The target was a DUF1653 domain-containing protein from Megasphaera.

Target sequence: MSQVKLHQMEGRFAFLDFDGYYQPMKALIQQMSDEGFVDEDWADAVPFLPSFAALTAFVLGRDLPRPGETWRHFKNYMYRILDLADDAETGETYVVYKTLYGEYRDFIRPLDMFLSEVDHDKYPDVRQKWRFEKTAGLCSWNPAISSQYLKK

Starting minibinder sequence: SLAREALRAFRRAFGPLASNPRYSELYELLARHFLAALEDGRIVPVRRPGGRPRFIIVHNPELAERVRREFVR

Modelled complex:
Amino acid sequence: MSQVKLHQMEGRFAFLDFDGYYQPMKALIQQMSDEGFVDEDWADAVPFLPSFAALTAFVLGRDLPRPGETWRHFKNYMYRILDLADDAETGETYVVYKTLYGEYRDFIRPLDMFLSEVDHDKYPDVRQKWRFEKTAGLCSWNPAISSQYLKK
Amino acid sequence: SLAREALRAFRRAFGPLASNPRYSELYELLARHFLAALEDGRIVPVRRPGGRPRFIIVHNPELAERVRREFVR
């Protein structure tokens, strides 16, 4: 019965929880779900965002890129996600990725730019909505990613 | 007006819990934290162009200011 996506969130609220301040609340919700007081689907949908990277993805309504996934640039270049990394000086999060063409080189790009929409005024013939989109088929062969970027 | 929008979003998301005794403790906890955050300026509206606002609840005002700087332009 999938008729009710409930008022579960359309992503209207999130708790930003860098340092675990909200972990007791999250634990209470989980305990109540385990005891049958709250629907498990609702409890899992309450967003506790562990990082600005997670917040960026949340605002855009997108998932964070994960290591091993293959993503397509709107110009049809293909890339393998290697990791997410923070700039040690600025704190800005970057996507680390490898080209799947040419010399298979590694590059970085700011996460917010990586997850952003195509500028369709500049590229009116492009059908792809996002500058990078995940291709079909998940790959998770090497999880060399920091757990601080993924939900726990 | 911002407070009104935030209250409406809260009611939409969590209001159904208030009428169910099984969820009353969770609702009260969430409502208490929400109201405290609203009073302290710890709820930050963020949005995509053309989208409805999303409300980010943070635990301190300094973090709220950083969210505003980076996501509210």
């Amino acid at each position: 019965m999938s008729q009710v996506k409930l008022h579960q969130m359309e992503g209207r609220f999130a708790f930003l929880d860098f340092d675990g301040y909200y972990q007791p609340m999250k634990a209470l919700i989980q305990q109540m779900s385990d005891e049958g007081f709250v629907d498990e689907d609702w409890a899992d949908a309450v967003p506790f965002l562990p990082s600005f990277a997670a917040l960026t993805a949340f605002v855009l309504g997108r998932d964070l890129p994960r290591p091993g996934e293959t993503w397509r640039h709107f110009k049809n270049y293909m890339y393998r996600i290697l990791d997410l990394a923070d700039d040690a000086e600025t704190g800005e999060t970057y996507v680390v990725y490898k080209t799947l063409y040419g010399e298979y080189r590694d590059f970085i790009r700011p996460l917010d730019m990586f997850l952003s929409e195509v500028d369709h005024d500049k590229y009116p013939d492009v059908r792809q909505k996002w500058r990078f989109e995940k291709t079909a088929g998940l790959c998770s062969w090497n999880p060399a990613i920091s757990s601080q970027y993924l939900k726990k | 007006s911002l407070a009104r929008e935030a209250l409406r979003a809260f009611r939409r998301a969590f209001g159904p819990l208030a009428s169910n005794p099984r969820y009353s403790e969770l609702y009260e906890l969430l409502a208490r934290h929400f109201l405290a955050a609203l009073e302290d300026g710890r709820i930050v509206p963020v949005r995509r162009p053309g989208g409805r606002p999303r409300f980010i609840i943070v635990h301190n005002p300094e973090l709220a200011e950083r969210v505003r700087r980076e996501f509210v332009r």

All structures and binding outcomes described here were computed, not measured.

The R52Q+I56Q variant showed greatly reduced predicted binding relative to the starting design, which served as the first baseline. Both changes lay in the binder's second strand, where R52 had sat near the like-charged target R12 and I56 had packed against target L55 and F58. The variant could not be placed reliably on the target. A polar glutamine plausibly suited that hydrophobic patch poorly, although the changes were not tested separately.

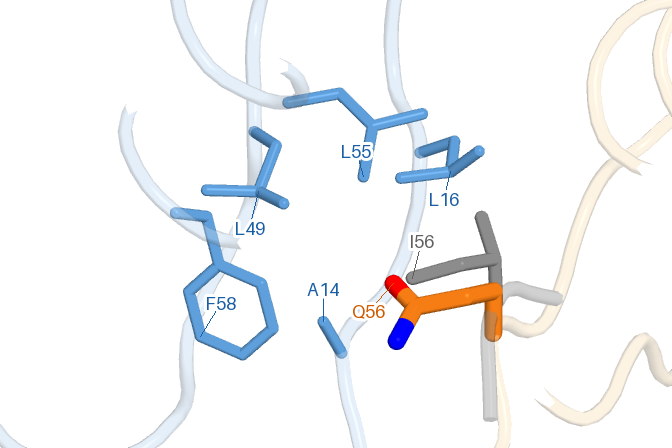
I56Q beside target L55 and F58, with the old side chain in gray, the new one in orange and target residues in blue. Throughout, dashed lines are the polar contacts of just the one model drawn; the text goes by what most predictions agree on, which may be fewer bonds.

When introduced into the binder, R52D+E70G had essentially no effect on predicted binding, and the baseline was kept. Aspartate removed the like-charge pairing with target R12 but found no stable partner. Glycine in the third helix gave up only a marginal contact with target F52. Elsewhere, binder A9 and F34 lost their packing on target F13, so any electrostatic relief may have been offset.

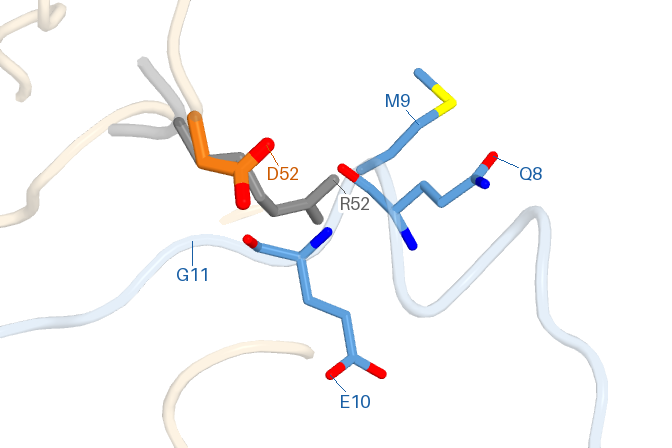
R52D near target M9, E10 and G11, with the old binder laid onto the new pose.

Swapping in F34I+R42W left a weaker predicted binder. In the second helix, I34 still packed on target F13, while the loop tryptophan lost the arginine's faint contact with target Y22. Binder H33 and L63 disengaged from target M25 and L16, respectively. These losses may have outweighed the gains, which included a salt bridge from binder R22 to target E35.

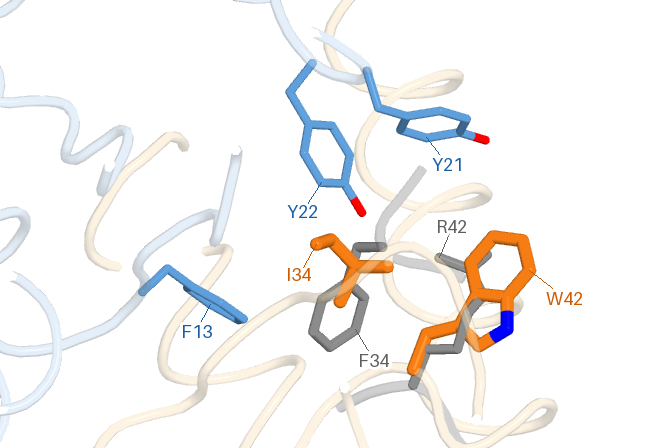
F34I and R42W with target F13, Y21 and Y22.

Predicted binding by the V46P+I57E variant trailed far behind the baseline. In the first strand, V46 had packed on target V59. In the second, I57 had packed on target F13 and F15 while its backbone hydrogen-bonded to target A14 and L16. No reliable complex emerged. Proline can disrupt a strand, and burying a charge is costly, but neither change could be blamed individually.

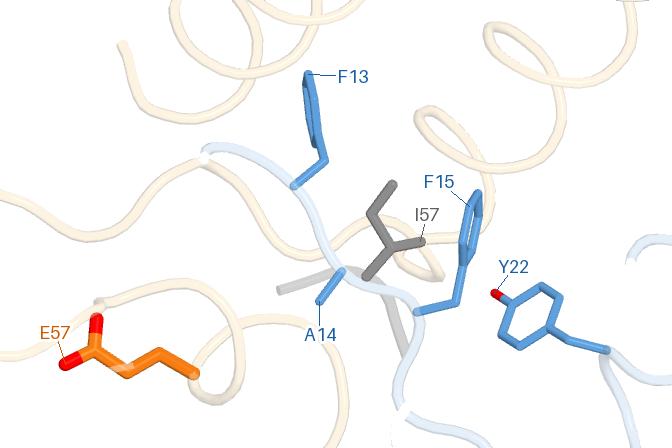
I57E near target F13, F15 and Y22, with the variant laid onto the earlier design's pose.

The F10L+F34L variant showed about the same predicted binding as the baseline and was not retained. Both phenylalanines, in the first and second helices, had packed on target F13. L10 preserved that contact, whereas L34 only grazed target F15. The result suggested that aromatic rings were not essential at these binder positions.

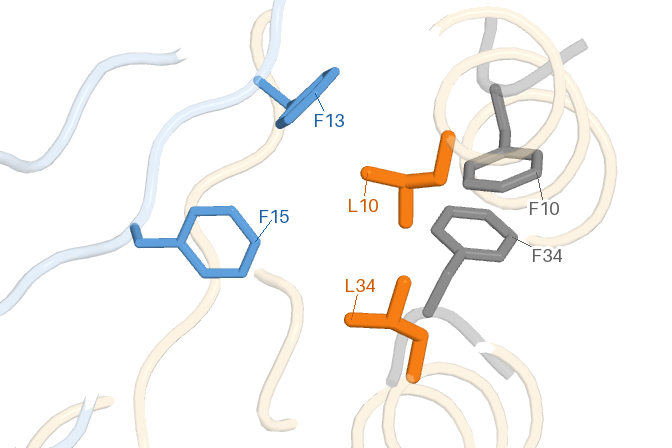
F10L and F34L with target F13 and F15.

Introducing Y23F+F71L impaired predicted binding. Without its hydroxyl, residue 23 in the second helix lost a hydrogen bond to the backbone of target F37, and its packing moved from target F37 and V38 to M32 and F37. In the third helix, F71 had covered target F52, L55 and T56, but the smaller leucine reached only V59. Either the lost bond or the reduced hydrophobic coverage could have contributed.

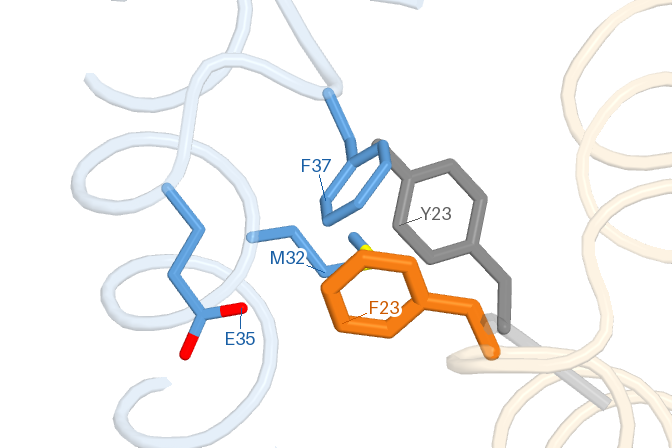
Y23F near target M32, E35 and F37, with the old binder laid onto the new pose.

Swapping in Y23E+E70R produced a stronger predicted binder, which became the baseline. E23 kept the packing on target V38 and exchanged the hydrogen bond to the target F37 backbone for one to the D39 backbone. A carboxylate is a good acceptor for an exposed backbone amide, which may have suited this loop. R70 lightly contacted target F52 and the oppositely charged E92. The benefit could not be assigned to either change alone.

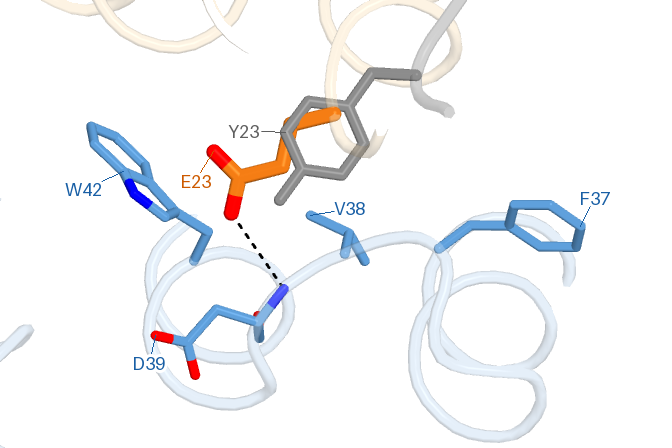
Y23E with target F37, V38, D39 and W42.

Predicted binding by the E23Y+R54P variant fell short of the new baseline. The restored tyrosine bonded to the target F37 backbone again, in place of D39. In the second strand, P54 still packed on target F58 but lacked the arginine's hydrogen bond to that residue's backbone. Binder L26 and R48 also lost packing on target V38 and L60, respectively. The reversion, the constraint proline places on a strand, or both may have been responsible.

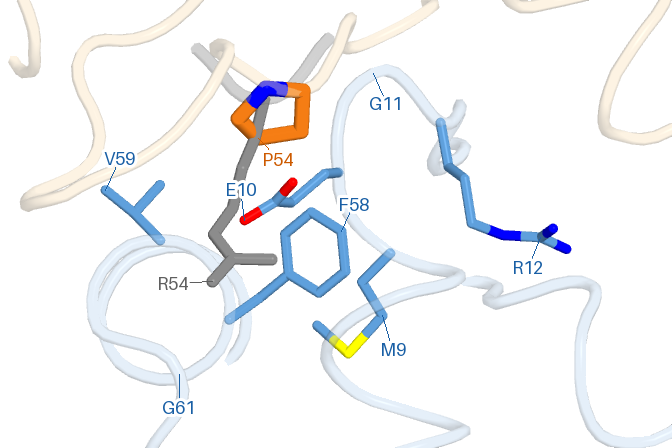
R54P near target R12, F58 and V59.

The R12A+R54V variant showed improved predicted binding and was carried forward. Alanine in the first helix removed a positive charge close to the target's own R12 and barely reached target E10. V54 gave up the hydrogen bond to target F58 but packed on both F58 and R12. Binder F14 gained packing on target A45 and V46, and the backbone of binder L17 bonded to target W42. Reduced repulsion and valine's preference for strands were both plausible contributors.

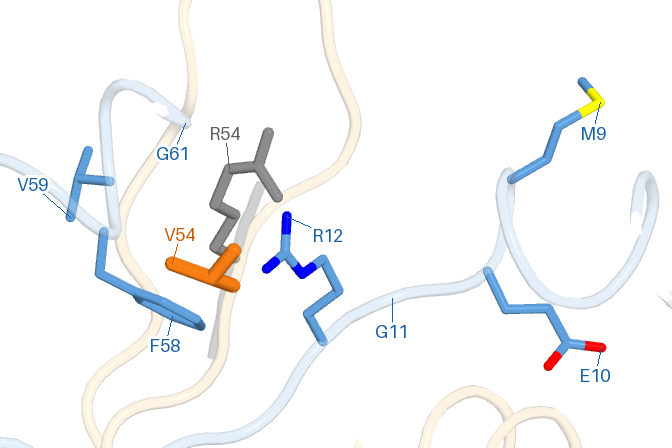
R54V near target R12, F58 and V59.

When introduced into this baseline, P16V+F71A impaired predicted binding. P16 in the first helix had made no consistent contact, and valine only brushed target W42. A71 lost all the packing that phenylalanine had provided on target F52, L55 and T56, and binder F14 withdrew from target A45 and V46. Together with the earlier leucine variant, this suggested a need for bulk at position 71, though each had carried a second change.

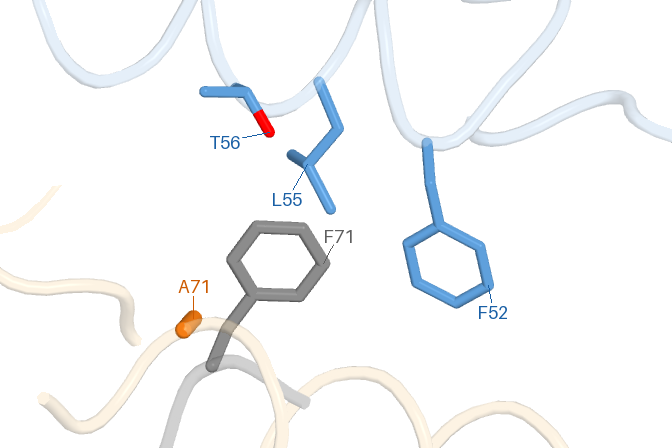
F71A with target F52, L55 and T56.

Swapping in R52L+R70M left predicted binding about equal, so the baseline stood. Neither arginine nor leucine at position 52 engaged the target consistently. In the baseline model, R70 packed on target F52 and hydrogen-bonded to the G91 backbone. Methionine lost the bond but added packing on target L55, possibly an even trade. Binder F14 left target A45 and V46 here too, but gained M9.

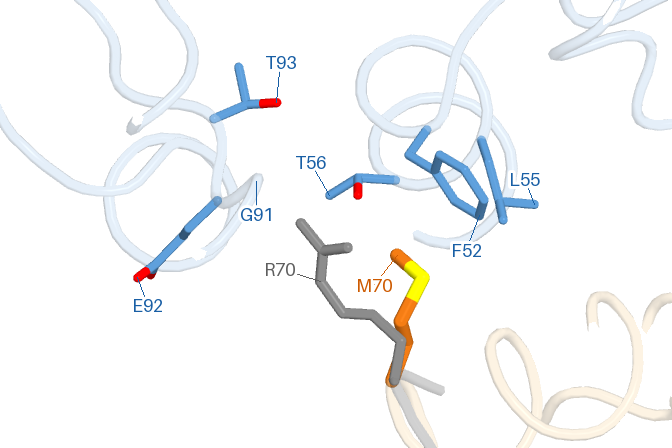
R70M near target F52, L55 and G91.

Predicted binding by the A13F+H59Y variant trailed the baseline. In the first helix, the alanine had packed on target F13. The larger phenylalanine instead lay against target V46 and made a backbone hydrogen bond to target W42, while binder F14 and L17 lost their recently gained contacts there, perhaps through crowding. In the loop after the second strand, Y59 kept the histidine's hydrogen bond to target D19 and its packing on Y21, but not on Y22.

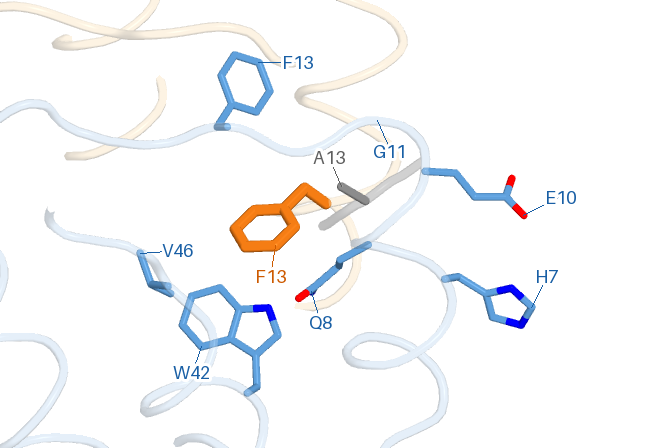
A13F near target F13, W42 and V46.

The F10M+I57V variant showed reduced predicted binding. Unlike the earlier leucine, M10 did not maintain contact with target F13. V57 preserved the backbone pairing with target A14 and L16 and the packing on F15, but the shorter side chain also lost F13. Reduced coverage of that target ring, along with lost contacts from binder F14 and L17, may have accounted for the decline.

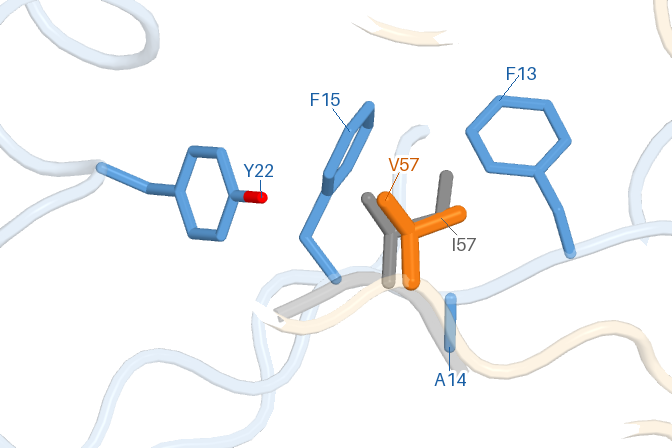
I57V with target F13, A14, F15 and Y22.

Introducing L26I+H59N impaired predicted binding and shifted the binder's position. L26 in the second helix had packed among target I29, M32, V38 and W42, whereas isoleucine contacted only L28 and M32. N59 retained the histidine's contacts with target D19, Y21 and Y22. This pointed to a poorer fit of the β-branched residue at position 26, without isolating it.

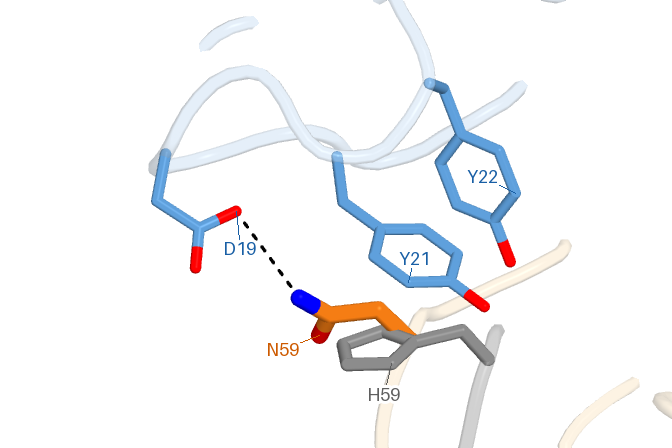
H59N with target D19, Y21 and Y22.

Swapping in L29V+R48N gave a weaker predicted binder. In the second helix, valine lost the leucine's slight contact with target L28. In the first strand, N48 still packed on target V59 and avoided the like charge of target R12, but no longer hydrogen-bonded to the V59 backbone. Arginine's reach may have been worth more than its repulsion cost.

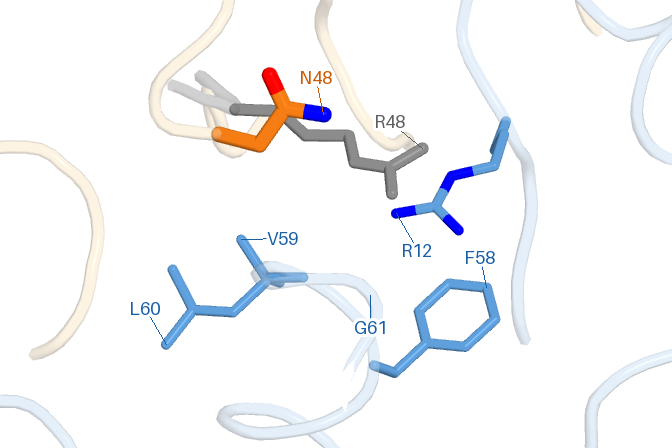
R48N near target R12, V59 and L60.

Predicted binding by the I57E+H59P variant surpassed the baseline, and both changes were kept. E57 preserved the backbone pairing and the packing on target F13 and F15, and added packing and a hydrogen bond with target Y22, which may have offset the cost of burying its charge. P59 lost the bond to target D19 but still packed on Y21 and Y22, and may have stiffened the loop. The earlier poor result with I57E therefore probably reflected V46P or the different baseline.

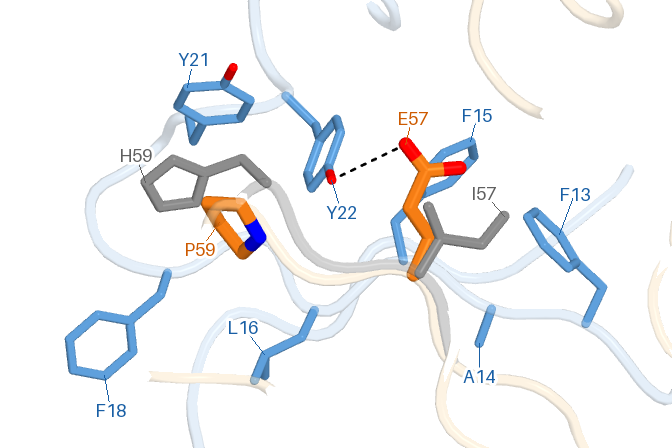
I57E and H59P with target F13, F15, Y21 and Y22.

This variant was the best overall, with a confidently modelled interface and far better predicted binding than the starting design. It carried R12A+Y23E+R54V+I57E+H59P+E70R.

Final sequence: SLAREALRAFRAAFGPLASNPRESELYELLARHFLAALEDGRIVPVRRPGGRPVFIEVPNPELAERVRRRFVR

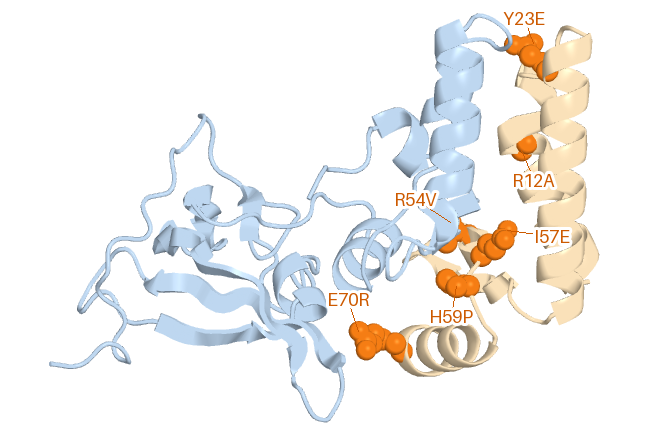
The final complex, with the target in pale blue, the binder in pale orange and side chains that differ from the start as orange spheres.

Overall, the predictions favored a binder strand paired through F55 and E57 with the backbone of target R12, A14 and L16, flanked by hydrophobic packing. Binder I56, V67 and a bulky F71 covered the target helix bearing F52, L55 and F58, while binder F14, L17, L26 and L30 gathered around target W42. Favored polar side chains had specific partners on the target: E23 the D39 backbone, E57 Y22, and R48 and R70 exposed backbone groups. Small, neutral residues appeared to suit binder positions 12 and 54 near target R12, proline suited loop position 59, and position 52 was tolerant.

Although every change was tested as part of a pair, the predictions argued against proline within the strands, a polar residue at 56, bulk at 13, β-branching at 26 and shorter side chains at 48, 57 or 71.